The target was a hydrogenase maturation protease from Euryarchaeota: MLLIVGLGNELAGEDACGILIAKEIIKEVKKEDWLRDKLESGELTIKYGINNYFSLIEESIGFDEVIVLDSISSEDLDEGEVVEISLGDNIHQVIPPHPVSLLQGIELMKSLGIFPEEFRIICVNVRRKSFGGRISEEVIRGMEIVKEIVMEEIAYEFGEGNS

The starting binder was a nanobody, numbered sequentially like the target: DVQLQESGGGLVQAGGSLRLSCAASGSSFGIDIMGWWRQAPGKEREFVARINLFGNIRLADSVKGRFTISIDSAENTLALQMNRLKPEDTAVYYCFAIQGGRYWGQGTQVTVSS

Folding the sequences together gives this model.
Amino acid sequence: MLLIVGLGNELAGEDACGILIAKEIIKEVKKEDWLRDKLESGELTIKYGINNYFSLIEESIGFDEVIVLDSISSEDLDEGEVVEISLGDNIHQVIPPHPVSLLQGIELMKSLGIFPEEFRIICVNVRRKSFGGRISEEVIRGMEIVKEIVMEEIAYEFGEGNS
Amino acid sequence: DVQLQESGGGLVQAGGSLRLSCAASGSSFGIDIMGWWRQAPGKEREFVARINLFGNIRLADSVKGRFTISIDSAENTLALQMNRLKPEDTAVYYCFAIQGGRYWGQGTQVTVSS
């Protein structure tokens, strides 16, 4: 079972990238009858409006794979640059703006055998803080790249042309 | 528009190896996803392998441990190293790419004789 979660704050413009991407993916999935059937069965779940990683970890219970869509703010990355973080390999990596206690919670769930087999975080870099809802062209392009990547993962997981 | 050209197909004995190449042109941006599909005579087209811009690799179960996918970023060329080939691997191999849309090559024939 695959869970896709868009994180962010809808009022913060470019901080809402995860939510906006999740909404676009829902639109794309609903265009295809065979993918719509996966939504209805619960084999594919797409959520947004989760606003913290503790709630995200709770929602992840029972899924084989989780893809988290979020934004980060890094001086070392270009505006709109896309990066991925994977937690499935016991890699100690910086999870975008999160307390150390989140990592402890993940380790506990892994020890109990209830953490997803794959847990990936795909982020768009947003260096400019923007109110008033204007999203830079670079961030829009980054969000489109993330949508393409996630749609391909969905196709791989549910067997479009893989059967 | 992205244009894809496959090469490296041919005839090989079972247990042998081949290396397929796919050259991409017509894009000034990096390609987000590249990979391979194949179609055997009388069968539907099937996924083989892909690599995305993060370097994440997905392989079909039937080729895991035998095939390796890679990108030569200096040449903008996708490669598929196929080892321990079986007669079941006989197919036309198609390169594909995703950058705003899906693009296909013309295909290259791989024939594995017993």

The site centred on a glutamate-rich helical stretch of the target, from Arg141 to Glu160, and the strands beside it. Every structure here came from computation, and every reported gain, loss or tie was an estimate rather than a measurement.

We began with Asp32Lys/Gly100Arg. In the nanobody's CDR1, Asp32 had rested on the target's Ile145, near the like charge of Glu148, while Gly100 in CDR3 hydrogen-bonded to that glutamate through its backbone. Predicted affinity decreased sharply, and no reliable binding geometry emerged. Positive charges might seem suited to this acidic surface, but perhaps the long side chains did not fit.

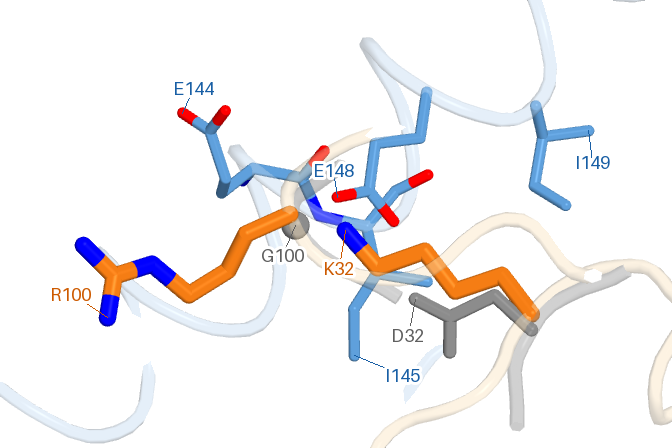
Asp32Lys/Gly100Arg overlaid on the earlier pose near target Ile145 and Glu148, with old side chains gray, new ones orange and target residues blue. The close-ups each come from a single predicted structure, whose polar contacts are dashed; the description keeps to bonds found in a majority of the models.

In Phe29Met/Phe54Tyr, both mutations replaced a phenylalanine. Phe29 of CDR1 had leaned on the target's Arg141, and Phe54 of CDR2 on its Val82, Val83, Glu84, Ile122 and Ile149. The mutant was predicted to bind far more weakly and could not be placed with confidence. A hydroxyl may have been unwelcome in that largely nonpolar patch, though either mutation could have been responsible.

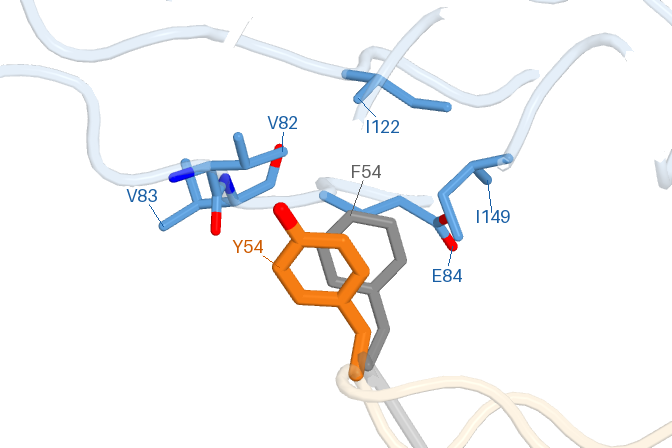
Phe54Tyr overlaid on the earlier pose, with target Val82, Ile122 and Ile149.

Asn52Tyr/Phe54Leu changed the same Phe54 along with its CDR2 neighbour Asn52, which had touched the target's Ile149. It came out far behind in the prediction, with an uncertain pose. Leucine may have underfilled the patch, or tyrosine crowded the loop.

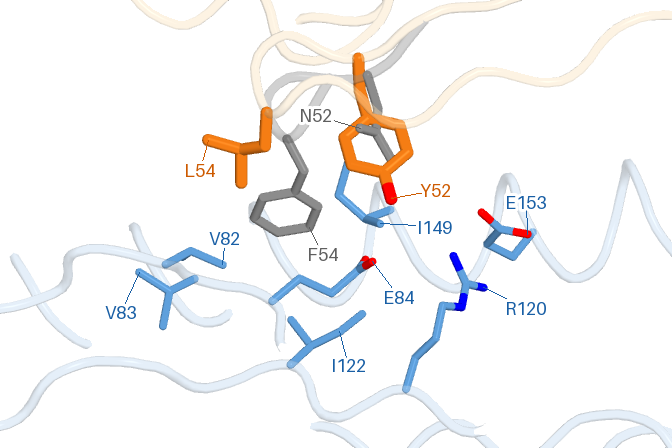
Asn52Tyr/Phe54Leu overlaid on the earlier pose, with target Arg120, Ile122 and Ile149.

Next came Ile33Leu/Arg58Ser. Ile33 of CDR1 had lain against the target's Ile149 and Glu152. Arg58 of CDR2 had formed salt bridges with target Glu65, Glu118 and Glu153 and rested on Tyr156, despite the like charge of Arg120 nearby. This was a much poorer predicted binder, lacking a dependable pose. Serine, short and neutral, could not replace those salt bridges, a plausible cost that the pairing left unproven.

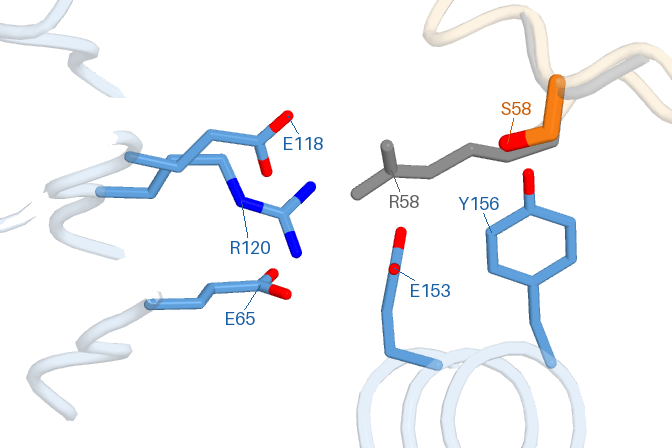
Arg58Ser overlaid on the earlier pose, with target Glu65, Glu118, Glu153 and Tyr156.

Ile33His changed only the isoleucine lying on the target's Ile149 and Glu152. It was predicted to diminish binding greatly, and the model found no convincing placement. A flat, polar ring probably fitted poorly where an aliphatic side chain had been.

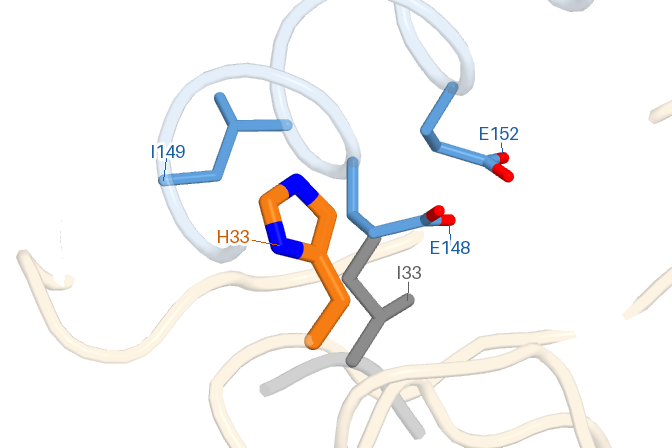
Ile33His with target Glu148, Ile149 and Glu152.

Arg50His/Arg58His replaced both Arg58, with its glutamate partners, and Arg50 of CDR2, which had formed salt bridges with the target's Glu152 and Glu153. Predicted affinity decreased steeply, leaving the pose unresolved. Histidine is shorter and mostly uncharged at neutral pH, so it was probably a weak substitute at one or both positions.

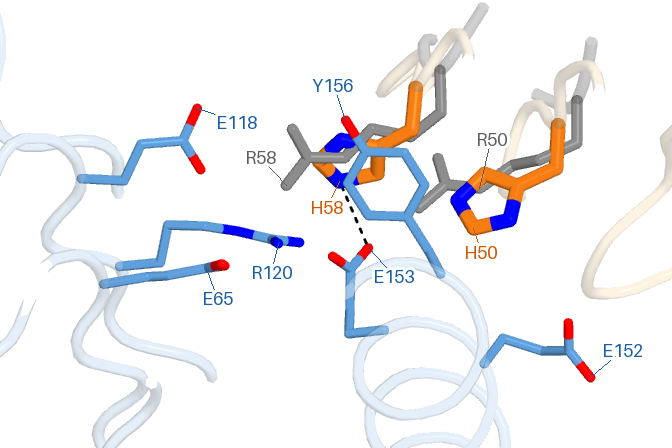
Arg50His/Arg58His with target Glu65, Glu118, Glu152 and Glu153.

Phe29Trp/Arg58Asn enlarged the ring beside the target's Arg141 and put an amide where Arg58 had met the glutamates. The pair fell far behind in the prediction, without a trustworthy pose. Lost charge at position 58 was again a suspect, although the bulkier tryptophan could also have interfered.

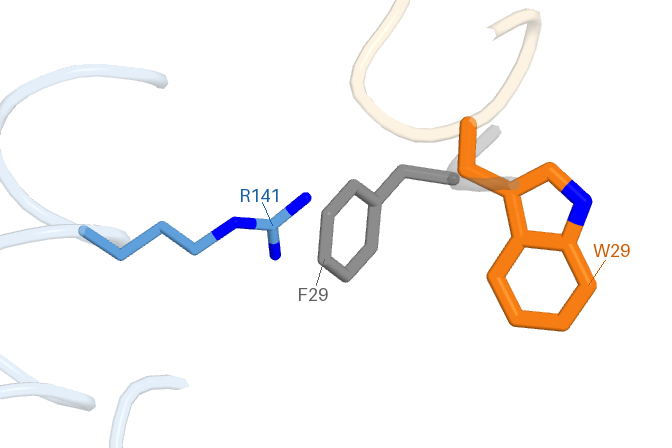
Phe29Trp overlaid on the earlier pose, with target Arg141.

Asp32Gly/Asn52Asp removed the acid near the target's Ile145 and Glu148 and introduced one where Asn52 had touched Ile149. This mutant was predicted to bind more tightly and became the running best. Gly32 only grazed Ile145 and Ile149, while Asp52 formed a salt bridge with target Arg120, though it also sat near acidic Glu153. Elsewhere, the nanobody's Asn56 gained a hydrogen bond to Glu84 and its Ile98 reached Glu152, while its framework Trp37 lost contact with Gly161. Relieved repulsion and the new salt bridge could both have helped.

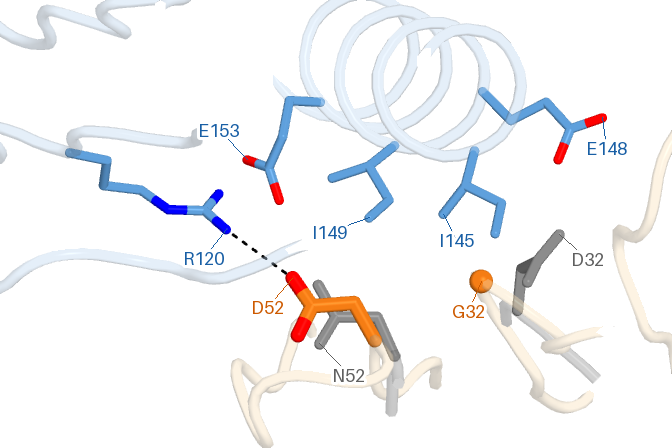
Asp32Gly/Asn52Asp with target Arg120, Ile145, Glu148 and Glu153.

On that background, Phe54Thr replaced the ring that had spanned the target's strands and Ile149. The result was a far poorer predicted binder with no settled pose. This mutation stood alone, so it showed that position 54 mattered, probably because a small, polar side chain could not cover the hydrophobic patch.

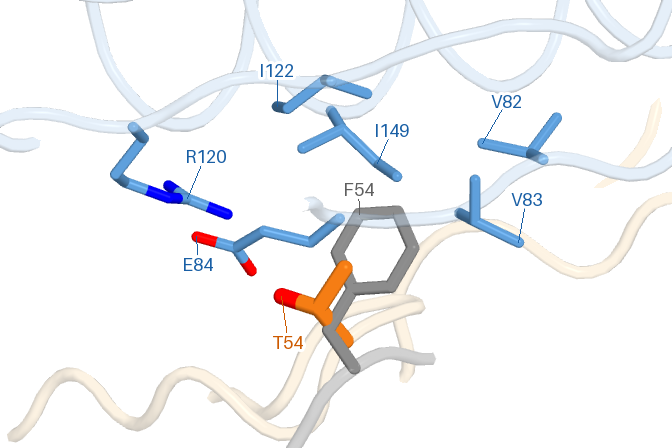
Phe54Thr overlaid on the earlier pose, with target Val82, Ile122 and Ile149.

Ile33Pro/Asp52Gly altered the isoleucine on the target's Ile149 and Glu152 together with the aspartate paired with Arg120. The prediction put it well behind the running best and offered no credible placement. Glycine could not make the salt bridge, and proline may have distorted CDR1, but their effects could not be separated.

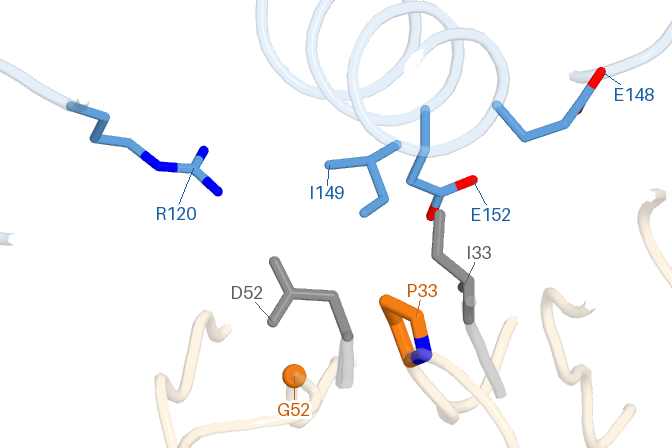
Ile33Pro/Asp52Gly with target Arg120, Ile149 and Glu152.

Arg50Lys exchanged one positive side chain for another. In the running best, Arg50 had rested on the target's Glu152, hydrogen-bonded to its backbone and formed a salt bridge with Glu153. Predicted affinity increased, and the lysine was carried forward. It kept the packing and hydrogen bond, but its salt bridges went to Glu152 and Glu160. The slimmer tip may have sat more comfortably among these acids.

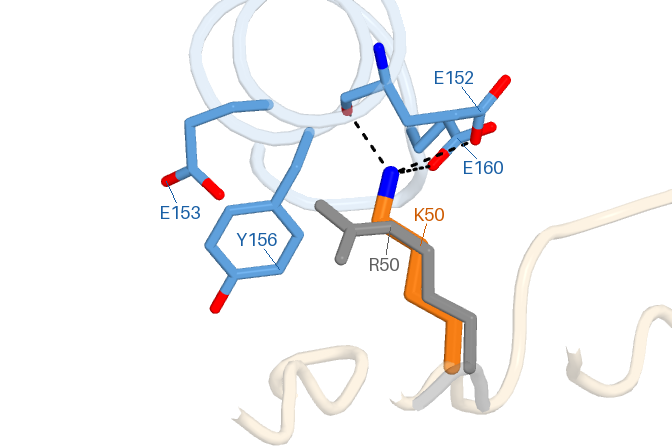
Arg50Lys with target Glu152, Glu153 and Glu160.

Then came Ile33Leu/Asn56Thr. Ile33 had by now been touching the target's Glu148, Ile149 and Glu152, and Asn56 of CDR2 had been hydrogen-bonding to Glu84. The mutant came out ahead in the prediction, and both mutations joined the running best. Leu33 retained only the Glu152 contact, while Thr56 lay against target Arg120 and hydrogen-bonded to it. That closer engagement may explain the gain, though neither mutation was tested alone. Leucine's acceptance here also pointed toward Arg58Ser as the problem in the earlier pair, albeit on a different background.

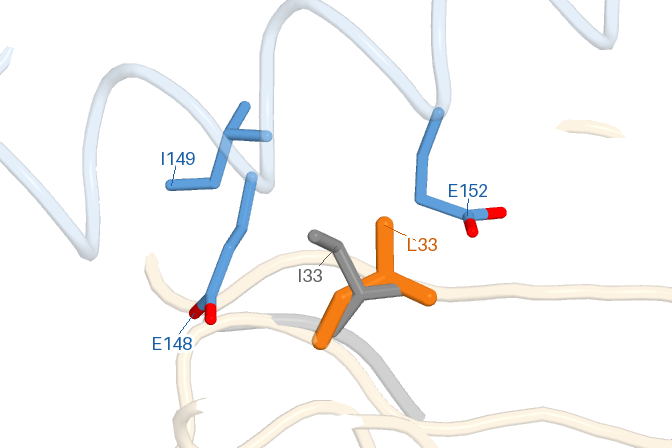
Ile33Leu with target Glu148, Ile149 and Glu152.

Ile98Tyr placed an aromatic ring in CDR3, where isoleucine had lain across the target's Glu148 and Glu152. It was predicted to bind much more weakly. Tyrosine kept those contacts and even added a hydrogen bond to Glu152, but the nanobody shifted on the target. Accommodating the ring probably cost more than the new bond returned.

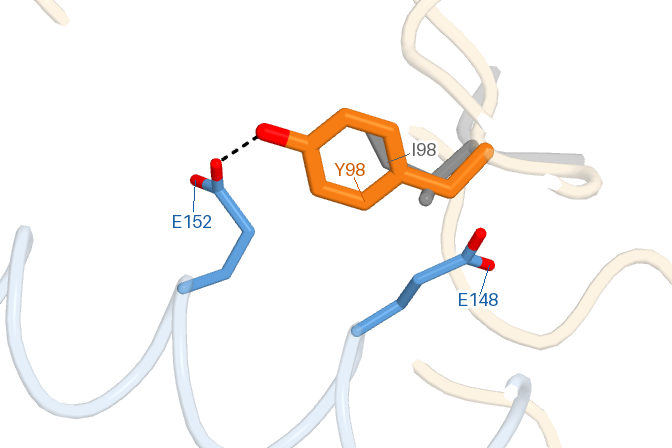
Ile98Tyr with target Glu148 and Glu152.

Gly32Asp/Phe96Pro restored the original aspartate where glycine had brushed the target's Ile145 and Ile149, and replaced a CDR3 phenylalanine that only skimmed Glu152. Together they were predicted to diminish binding severely, and the pose became uncertain. Repulsion from target Glu148 may have returned, or proline may have disrupted the base of CDR3.

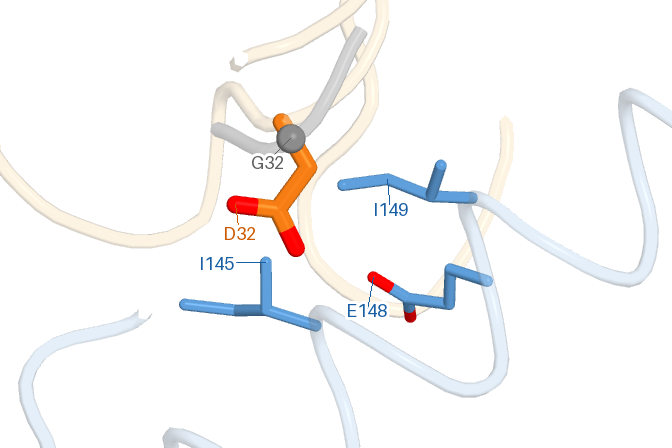
Gly32Asp overlaid on the earlier pose, with target Ile145, Glu148 and Ile149.

Lys50Ile put a branched hydrocarbon in place of the lysine that had held the target's Glu152 through packing, a hydrogen bond and a salt bridge. This was a poorer predicted binder. Ile50 made no consistent contact with the target, and the nanobody's Asp52 now lay near the like charge of Glu153. Position 50 apparently needed reach and positive charge.

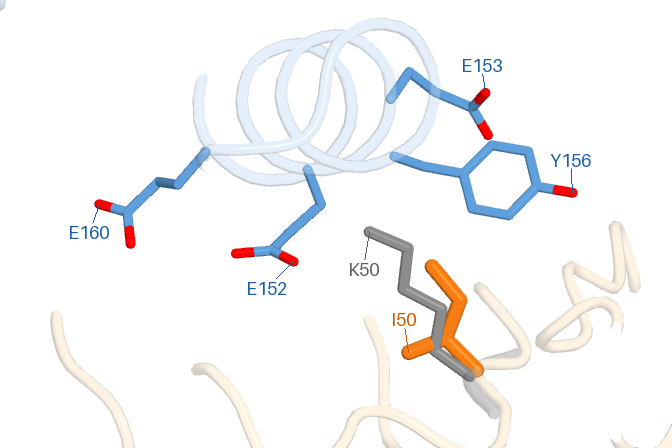
Lys50Ile with target Glu152, Glu153 and Glu160.

Leu53Ile rearranged the branching of a CDR2 side chain resting on the target's Ile149. Predicted affinity was essentially unchanged, and the running best kept its leucine. Isoleucine touched the same residue, suggesting that either shape could supply this hydrophobic contact.

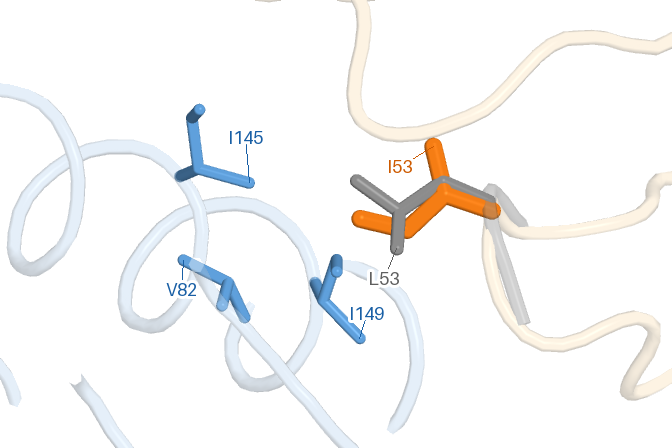
Leu53Ile with target Val82, Ile145 and Ile149.

The best design overall carried Asp32Gly/Ile33Leu/Arg50Lys/Asn52Asp/Asn56Thr. It had a confidently modelled interface and was predicted to bind far more tightly than the starting nanobody.

Its sequence was: DVQLQESGGGLVQAGGSLRLSCAASGSSFGIGLMGWWRQAPGKEREFVAKIDLFGTIRLADSVKGRFTISIDSAENTLALQMNRLKPEDTAVYYCFAIQGGRYWGQGTQVTVSS

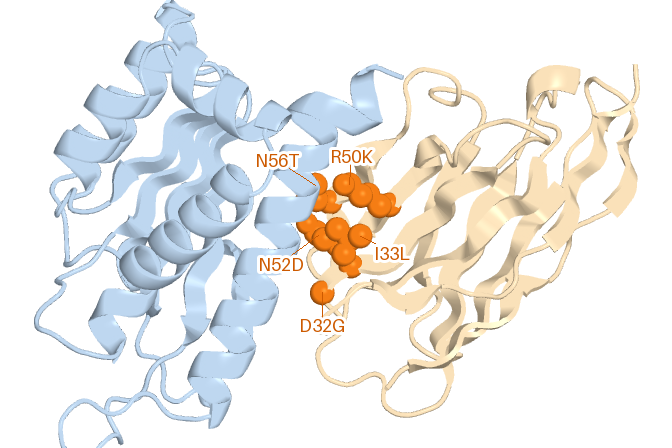
The final complex, with the target pale blue, the nanobody pale orange and side chains that differ from the start as orange spheres.

So what did this target want from a binder? The predictions favored an interface carried largely by CDR2. Phenylalanine at 54 covered the target's patch around Val82, Ile122 and Ile149, supported by leucine or isoleucine at 53. Lysine at 50 engaged the target's Glu152, and arginine at 58 paired with Glu65, Glu118 and Glu153. Every mutant lacking that arginine fell behind, though each carried another mutation. The target's basic Arg120 was met by aspartate at 52 and threonine at 56, each adopted as part of a pair.

Around this core, the predictions favored glycine at 32 and aliphatic side chains at 33 and 98. The nanobody's Phe47 and the backbone of Leu59 met the target's Tyr156, the backbones of Gly100 and Gly101 hydrogen-bonded to Glu148, and Arg102 paired with Glu152.

The clearest things to avoid were a small polar residue at 54, histidine at 33, tyrosine at 98 and an uncharged hydrocarbon at 50. More tentatively, the predictions argued against neutral residues at 58, prolines at 33 or 96, and long basic side chains at 32 and 100 together. Even on so acidic a surface, they favored matching each charge to a particular partner while preserving the hydrophobic fit.